Engineer: The target is the PWWP domain of Schizosaccharomyces pombe PWWP domain-containing protein 3: NGEYVLAKMSSFPWWPARVASQKSIPTEVRERLKRNFRMDNGIFVQFLPSRDYAIISSSNVLPLTVD

The starting antibody Fv is: VH: QVQLVQSGAEVKKPGASVKVSCKASGYTSKIYLINWMRQAPGQGLEWMGWIFVVVGFTTYADKFQGRVTFTLDTSISTAYMELSRLRSDDTAVYYCARTLDEGYGYFDYWGQGTLVTVSS VL: DVVMTQSPLSLPVTLGQPASISCRSSQSVVTIGGDNRLHWYLQKPGQSPQLLIYLASNRYSGVPDRFSGSGSGTDFTLKISRVEAEDVGVYYCMQAKGPPPTFGQGTKLEIK

This is the structural model for those sequences.
């Protein structure tokens, strides 16, 4: 919920995003994302800085840490 | 108003490094990115990468991977770009520009540019 | 990377006449939310670039209303209804949908 993460989509490198609550995403967008996602472990994210929304498998989400 | 003020022009020899600063002043959001671009004489804009200010996460364009480093000094609201092993074709004006994290990916404020000349 | 192609690359215009610049992307720049992540910048001679149009069609603050943007998906147009001397410079489109952000080659507008 608002945390910074790295998220992975199949054709992209690990990329910075923020975790988004389902209620913070417009209903149309949320439902469109759910239609295309078949797993029960999805995390909604907003990629930075484009603010594009996605639903990502929890296995493809990592905490973003400052080293 | 927000301003990005860059360090002054540099003249370097091939093989040297250059470090350009970009200081943010005025009202700024806590959540933003600093992008770095360059523009060779008479040429278009080339994106070099960005740094996410809140966490220091960097992304470098493939062309510059291994030669460029972005850093921050948040105590003075300043971002830095260091380019190493300079070549004559690195001669360009280097720009920093801001993107807000909750923006649409546009660069709303640009620094004034820093001319880096690489010559023997 | 998404390739951005502008035309024309050189655009001589008579003062007071309209101008039109095309920008085409190799992939759609539309987000799931319906926004076209396509922005336009002007770089006046000796200056850094400045934002003109964001999300294909929205004028940034302080931009005169003679500037307008249109298009969607992969084809976009910037129009100037009546060119003024201060409009001289190089115009760039940039996509911000697919990382990394990428620029068109630029269109140099000159008064003839």
């Amino acid at each position: 919920n608002g945390e910074y993460v790295l998220a992975k989509m199949s054709s992209f490198p690990w990329w910075p995003a923020r975790v988004a609550s389902q209620k913070s995403i417009p209903t149309e967008v949320r439902e469109r994302l759910k239609r295309n996602f078949r797993m029960d472990n999805g995390i909604f994210v907003q990629f930075l800085p484009s603010r594009d929304y996605a639903i990502i498998s929890s296995s493809n989400v990592l905490p973003l840490t400052v080293d | 108003q927000v301003q990005l003020v860059q360090s002054g022009a540099e003249v370097k020899k091939p093989g040297a490094s250059v470090k350009v600063s970009c200081k943010a002043s005025g009202y700024t959001s806590k959540i933003y990115l600093i992008n770095w671009m360059r523009q060779a004489p008479g040429q278009g804009l080339e994106w070099m990468g960005w740094i996410f200010v809140v966490v220091g996460f960097t992304t470098y364009a493939d062309k510059f991977q291994g030669r460029v480093t972005f850093t921050l000094d948040t105590s003075i609201s300043t971002a830095y770009m260091e380019l190493s092993r300079l070549r004559s074709d690195d001669t360009a004006v280097y720009y920093c520009a801001r993107t807000l994290d909750e923006g649409y990916g546009y660069f709303d404020y640009w620094g004034q540019g820093t001319l880096v000349t690489v010559s023997s | 990377d998404v390739v951005m192609t502008q035309s024309p690359l050189s655009l001589p215009v008579t003062l007071g006449q309209p101008a039109s610049i095309s920008c085409r992307s190799s992939q759609s720049v539309v987000t799931i939310g319906g926004d076209n992540r396509l922005h336009w910048y002007l770089q006046k001679p000796g200056q850094s670039p400045q934002l003109l149009i964001y999300l294909a069609s929205n004028r940034y603050s302080g931009v005169p209303d003679r500037f307008s943007g249109s298009g969607s998906g992969t084809d976009f147009t910037l129009k100037i209804s009546r060119v003024e001397a201060e409009d001289v410079g190089v115009y760039y489109c940039m996509q911000a949908k697919g990382p990394p952000p990428t620029f068109g080659q630029g269109t140099k507008l000159e008064i003839k």

Analyst: All structures and outcomes here are computed predictions, with nothing measured in a lab.

Engineer: The first step is H:V55Y with H:D101W, numbering each chain sequentially, with H: for heavy, L: for light and no prefix for the target. Does this variant retain, exceed or fall short of the starting design's binding?

Analyst: It is predicted to fall short. Both replacements put large aromatics into binding loops, but neither design settles into a reliable pose, so contacts cannot explain why.

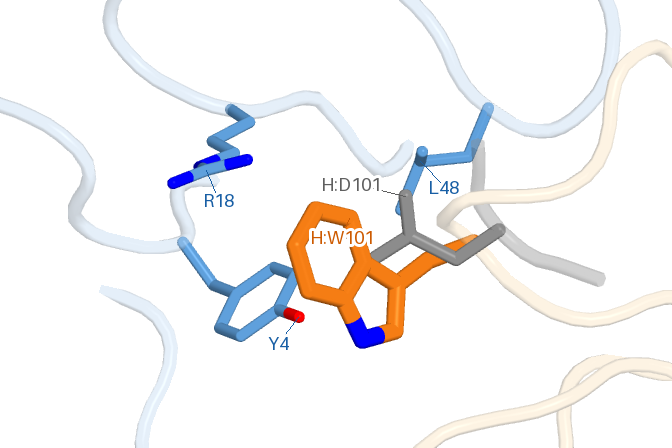
H:D101W is shown with the old side chain gray, the new one orange, and target residues Y4, R18 and L48 blue. These views use one predicted model apiece and draw its polar contacts as dashes; the text goes by what most predictions agree on, which may be fewer bonds.

Engineer: Is the H:L100Y variant a stronger binder?

Analyst: No, the prediction is that it is probably weaker. With tyrosine at this CDR-H3 position, there is still no dependable interface to interpret.

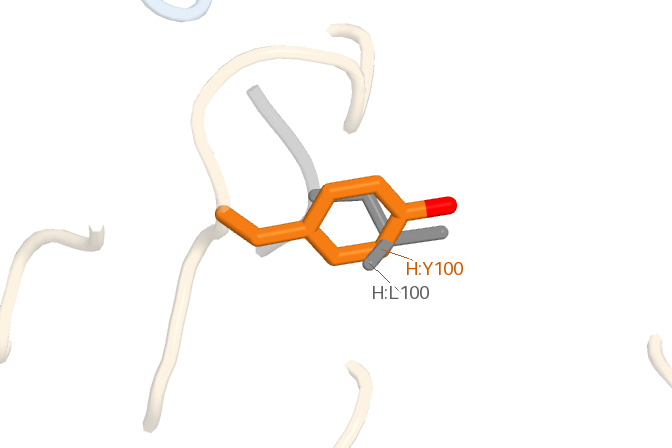
H:L100Y is shown, with no target residue close enough to draw.

Engineer: Is H:T99Y with L:K97S harmful or helpful to the complex?

Analyst: Probably harmful, as modelled. CDR-H3 gains bulk and CDR-L3 loses a positive charge, but the antibody's placement remains uncertain. The start stays the best design so far.

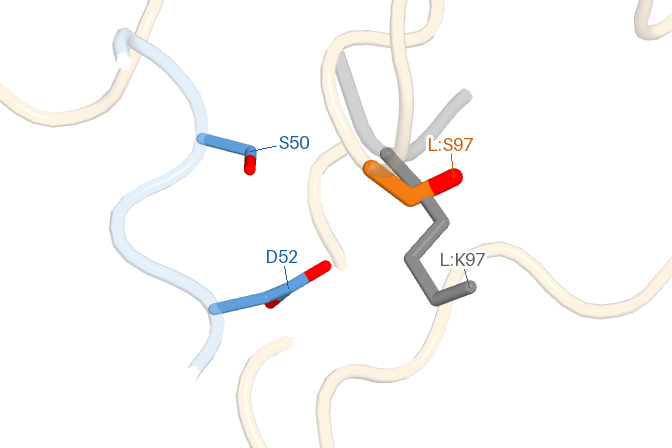
L:K97S is shown with target residues S50 and D52.

Engineer: Does H:L33F with H:G56R strengthen the binder's hold on the target?

Analyst: Yes, predicted binding is far stronger, and a well-defined pose appears. In CDR-H1, H:F33 lies against P16, L48 and P49, a nonpolar patch suited to an aromatic ring. In CDR-H2, H:R56 forms a salt bridge with D67, which glycine cannot do. The replacements share the credit, and both carry forward.

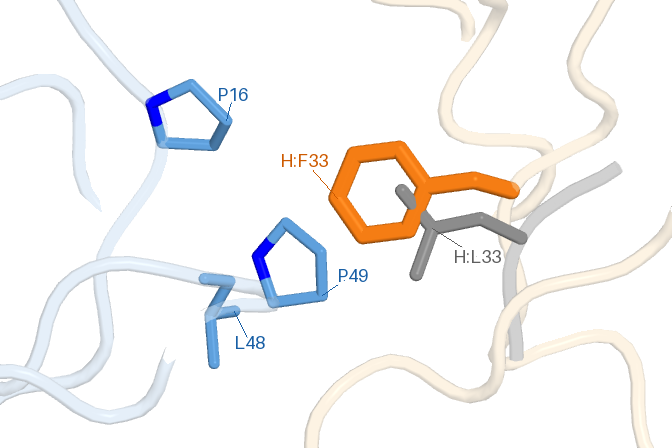
H:L33F is shown with target residues P16, L48 and P49.

Engineer: Is adding H:V54W and H:E102F harmful or helpful?

Analyst: Neither, apparently, in the prediction, so they are set aside. H:W54 keeps valine's contacts with Y4 and V66 and adds L64, but loses the backbone hydrogen bond to D67. H:F102 trades a salt bridge with R18 for packing on R18, Q46 and L48, and the H:R56 salt bridge also goes. Added packing may offset the lost polar contacts.

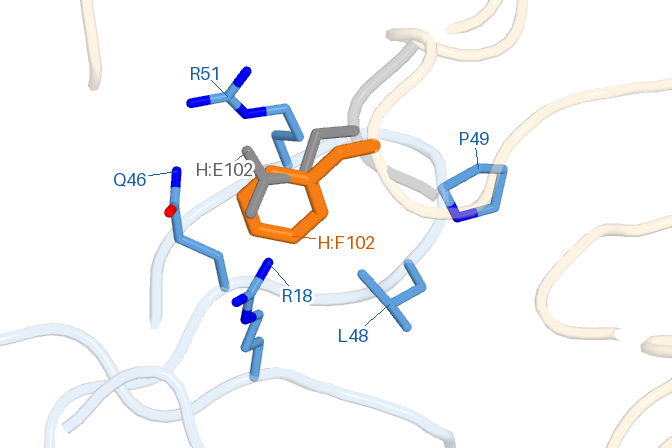
H:E102F is shown with target residues R18, Q46, L48 and R51.

Engineer: Does H:Y104L with L:G33W retain, exceed or fall short of the binding of the best design so far?

Analyst: It is predicted to fall far short. H:Y104 hydrogen-bonds to R51 and the P49 backbone, while L:G33 only grazes V29 and R32. After the replacements, no reliable pose remains. Losing the tyrosine, crowding CDR-L1, or both could be responsible.

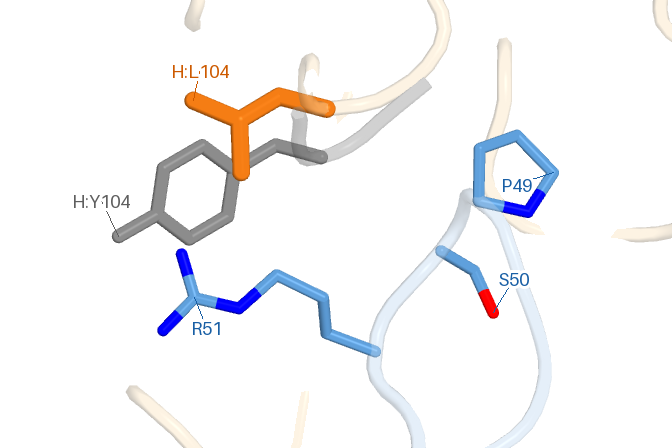
H:Y104L is shown with target residues P49, S50 and R51.

Engineer: Is the L:T31K variant a stronger binder?

Analyst: No, it is predicted to be weaker. L:T31 in CDR-L1 rests against D52. Lysine might seem a natural partner for that acid, yet the pose becomes uncertain, perhaps because the spot suits a short side chain.

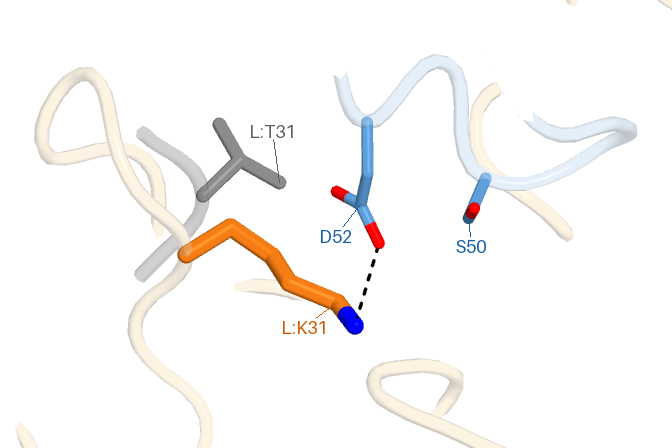
L:T31K is shown with target residues S50 and D52.

Engineer: Is H:Y104G with L:R37K harmful or helpful to the complex?

Analyst: Harmful, as computed. H:G104 keeps the backbone bond to P49 but loses tyrosine's contacts with R51. L:K37 holds S50 as arginine does, while putting its positive charge near R51. Either could hurt, and a new salt bridge from L:D35 to R51 does not rescue the variant.

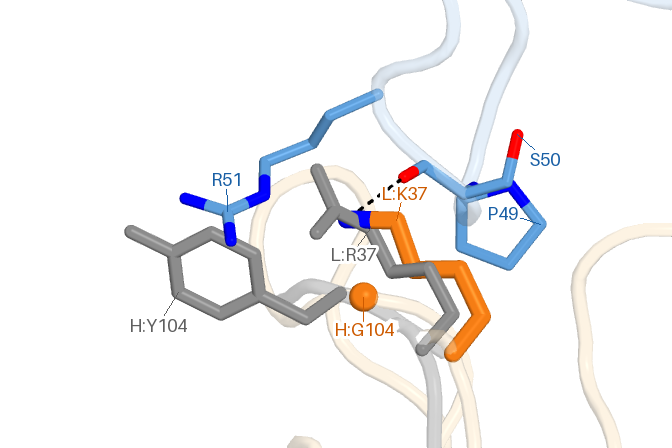
H:Y104G and L:R37K are shown with target residues P49, S50 and R51.

Engineer: Does H:F57Y strengthen the hold on the target?

Analyst: No, predicted binding stays roughly where it is, so it is not kept at this step. Either ring in CDR-H2 covers L6 and P16. Elsewhere, H:E102 loses its contacts with R18 and R51 at no evident net cost.

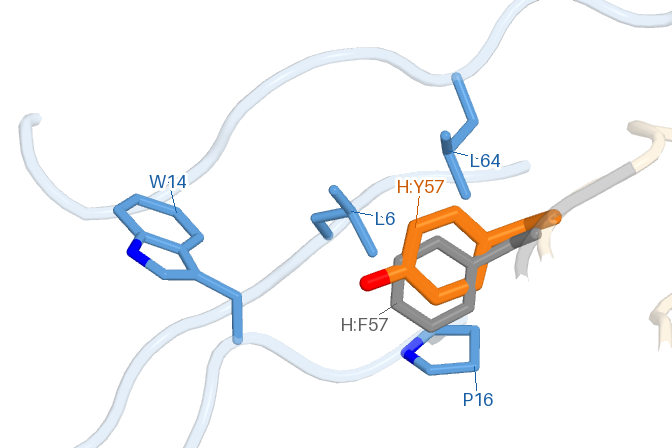
H:F57Y is shown with target residues L6, W14, P16 and L64.

Engineer: Is L:G33Q harmful or helpful?

Analyst: Neither, going by the prediction, and glycine stays. Glutamine reaches Y53 and hydrogen-bonds to the R51 backbone. Heavy-chain losses, including the salt bridge from H:E102 to R18, may cancel that gain.

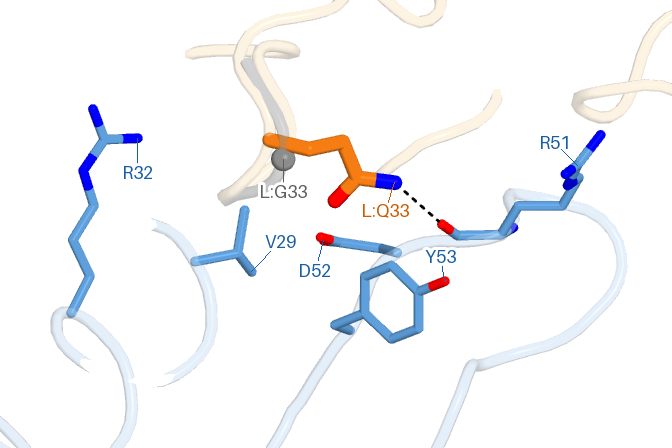
L:G33Q is shown with target residues V29, R32, R51 and Y53.

Engineer: Does H:D101V with L:A96Y retain, exceed or fall short of the current binding?

Analyst: It is expected to retain it, and is not carried forward. H:V101 swaps a hydrogen bond to Y4 for packing on L48. L:Y96 meets W15 and P49, where alanine only brushes S50. However, H:Y104 loses its hydrogen bonds, which may even things out.

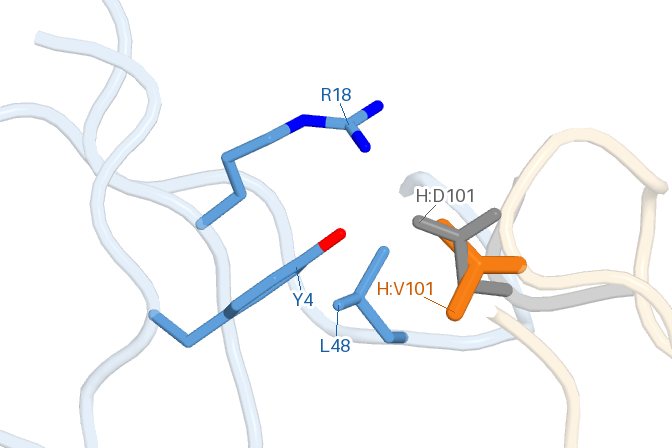
H:D101V is shown with target residues Y4, R18 and L48.

Engineer: Is the variant with H:V54P and H:F57Y a stronger binder?

Analyst: No, it is modelled to bind about as well, so the best design so far stands. Proline gives up Y4 but keeps V66 and the backbone bond to D67. H:Y57 adds a hydrogen bond to the W14 backbone, while CDR-H3 loses some polar contacts.

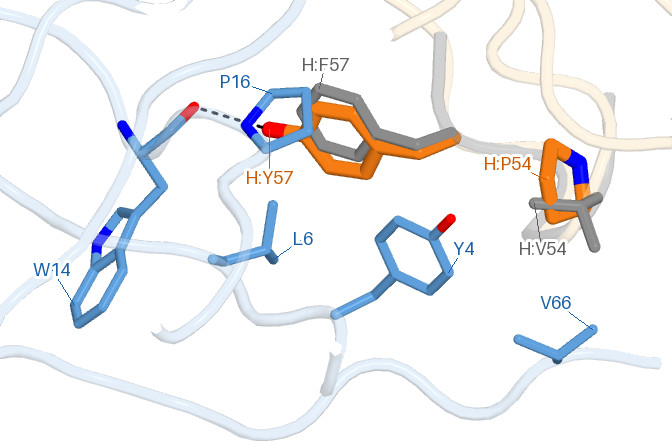
H:V54P and H:F57Y are shown with target residues Y4, L6, W14, P16 and V66.

Engineer: Is H:F57W harmful or helpful to the complex?

Analyst: Harmful, in the prediction. Tryptophan keeps phenylalanine's contacts with L6 and P16 and even adds W15, so the contacts do not explain the decline.

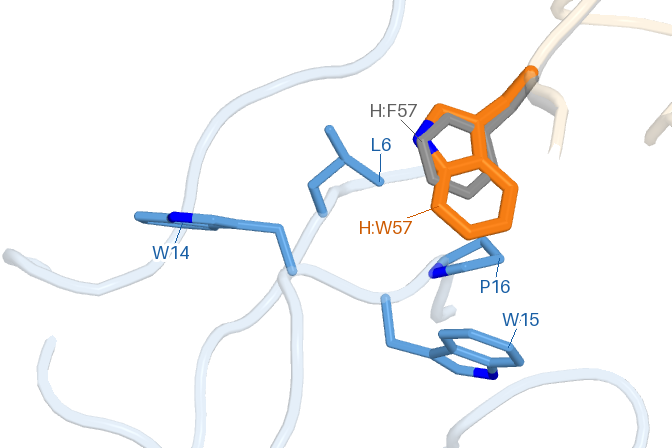
H:F57W is shown with target residues L6, W14, W15 and P16.

Engineer: Does H:F57Y with L:G33M strengthen the hold on the target?

Analyst: Yes, predicted binding strengthens, and both carry forward. H:Y57 keeps L6 but lets go of P16. L:M33 lays a flexible, nonpolar side chain against V29 and Y53, where glycine offers almost nothing. Since H:F57Y alone is neutral, methionine is the likely source of the gain, at least alongside that tyrosine.

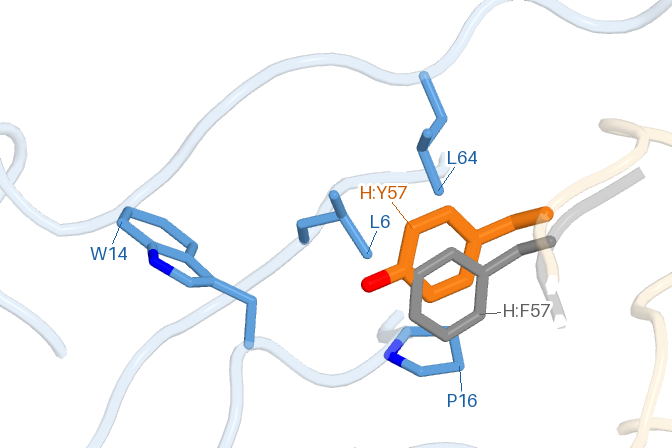
H:F57Y is shown with target residues L6, W14, P16 and L64.

Engineer: Is H:V55L with H:E102Q harmful or helpful?

Analyst: Harmful, apparently, as modelled. H:L55 keeps Y4 and L64 but loses T65 and V66, and neighbouring H:V54 loses its backbone bond to D67. Uncharged H:Q102 still touches R51 but cannot form the salt bridge with R18. This step does not separate the two effects.

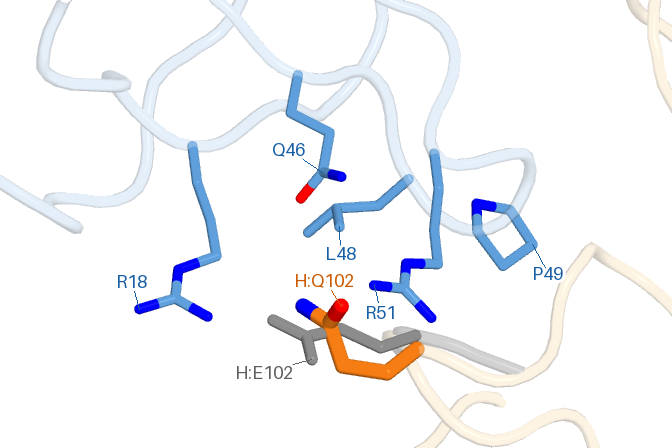
H:E102Q is shown with target residues R18, Q46, L48 and R51.

Engineer: Does H:Y57W retain, exceed or fall short of the binding of the best design so far?

Analyst: It is predicted to retain it, so tyrosine stays. Tryptophan touches P16 as well as L6, while H:D101 loses a salt bridge with R18. The larger ring brings no advantage in either background.

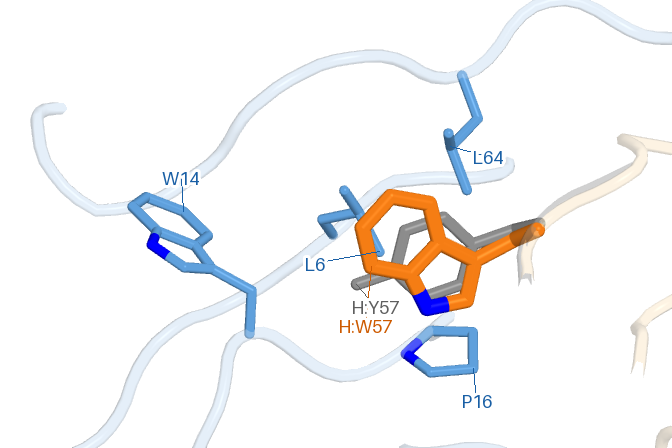
H:Y57W is shown with target residues L6, W14, P16 and L64.

Engineer: Is the variant with L:M33E and L:P99L a stronger binder?

Analyst: No, its computed binding is about the same, and neither replacement is kept. Glutamate lies against V29 and Y53 as methionine does, suggesting that reaching both matters more than being wholly nonpolar. In CDR-L3, L:L99 keeps proline's contact with W15 but loses F12.

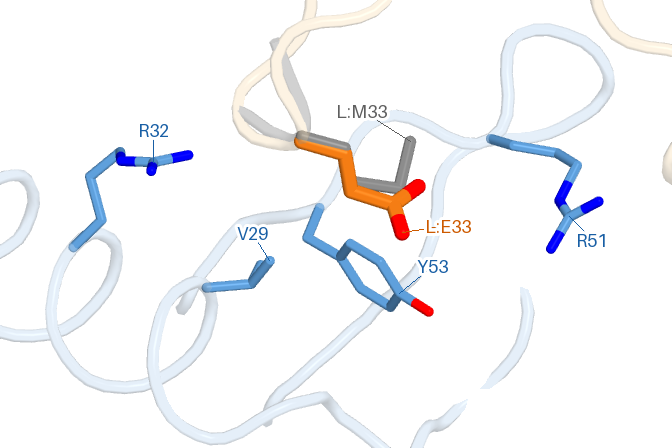
L:M33E is shown with target residues V29, R32, R51 and Y53.

Engineer: Is L:R37L harmful or helpful to the complex?

Analyst: Helpful, by prediction, and it carries forward. Leucine in CDR-L1 still rests on S50, though it gives up arginine's hydrogen bond to that backbone, and L:M33 now also reaches P26. Removing a positive charge near R51 may be worth more than the lost bond.

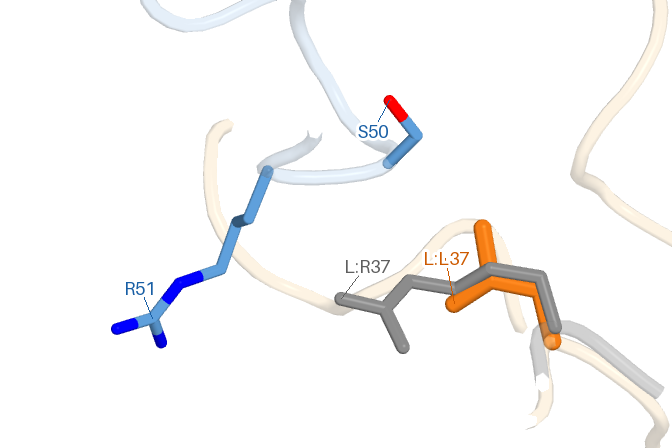
L:R37L is shown with target residues S50 and R51.

Engineer: Does H:R56G with L:T31S strengthen the hold on the target?

Analyst: No, predicted binding gets weaker. L:S31 keeps threonine's contact with D52, but H:G56 loses the salt bridge to D67, and H:V54 loses its backbone bond there too. A looser grip on D67 is a plausible cause, though serine may contribute.

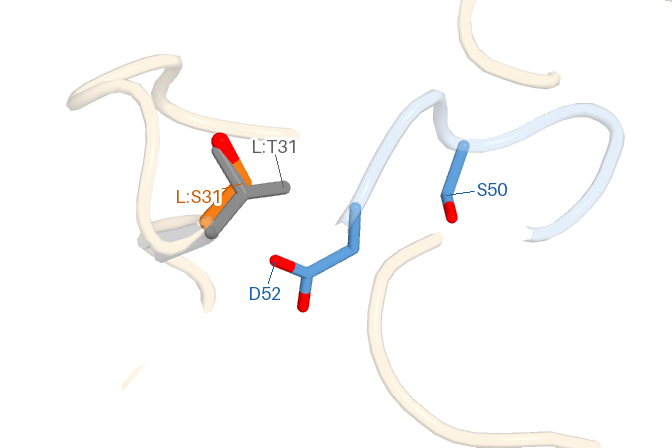
L:T31S is shown with target residues S50 and D52.

Engineer: Which design ranks best overall?

Analyst: The one carrying H:L33F, H:G56R, H:F57Y, L:G33M and L:R37L, which is predicted to bind far better than the start: VH: QVQLVQSGAEVKKPGASVKVSCKASGYTSKIYFINWMRQAPGQGLEWMGWIFVVVRYTTYADKFQGRVTFTLDTSISTAYMELSRLRSDDTAVYYCARTLDEGYGYFDYWGQGTLVTVSS VL: DVVMTQSPLSLPVTLGQPASISCRSSQSVVTIMGDNLLHWYLQKPGQSPQLLIYLASNRYSGVPDRFSGSGSGTDFTLKISRVEAEDVGVYYCMQAKGPPPTFGQGTKLEIK

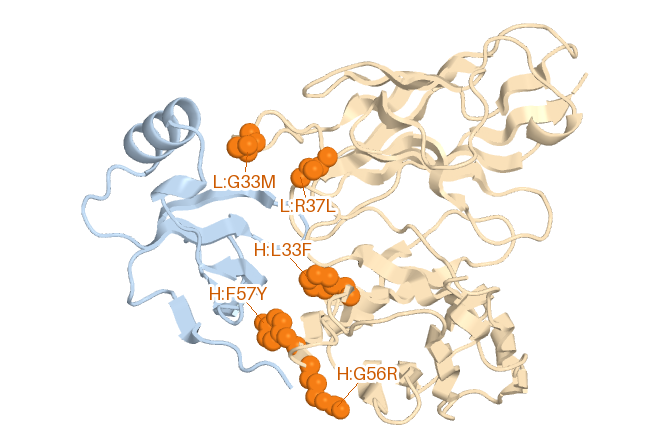
The whole final complex is shown with the target pale blue, the binder pale orange, and side chains that differ from the start as orange spheres.

Engineer: What does this target want from a binder?

Analyst: The predictions favor aromatic rings over its nonpolar surface: H:F33 on P16, L48 and P49, flanked by H:W50 and H:F52, with phenylalanine or tyrosine at H:57 on L6. Around these, opposite charges pair H:K30 and H:R56 with D67, H:E102 with R18, and L:K97 with D52, while H:Y104 hydrogen-bonds to P49 and R51. In CDR-L1, they favor a short residue at L:31, a side chain at L:33 that reaches both V29 and Y53, and uncharged leucine at L:37.

They argue against lysine at L:31 and give no reason to use tryptophan at H:57. Removing H:R56 or shrinking H:Y104 also looks unfavorable, though that evidence comes from paired replacements. Extra packing that costs existing polar contacts tends to bring no predicted gain.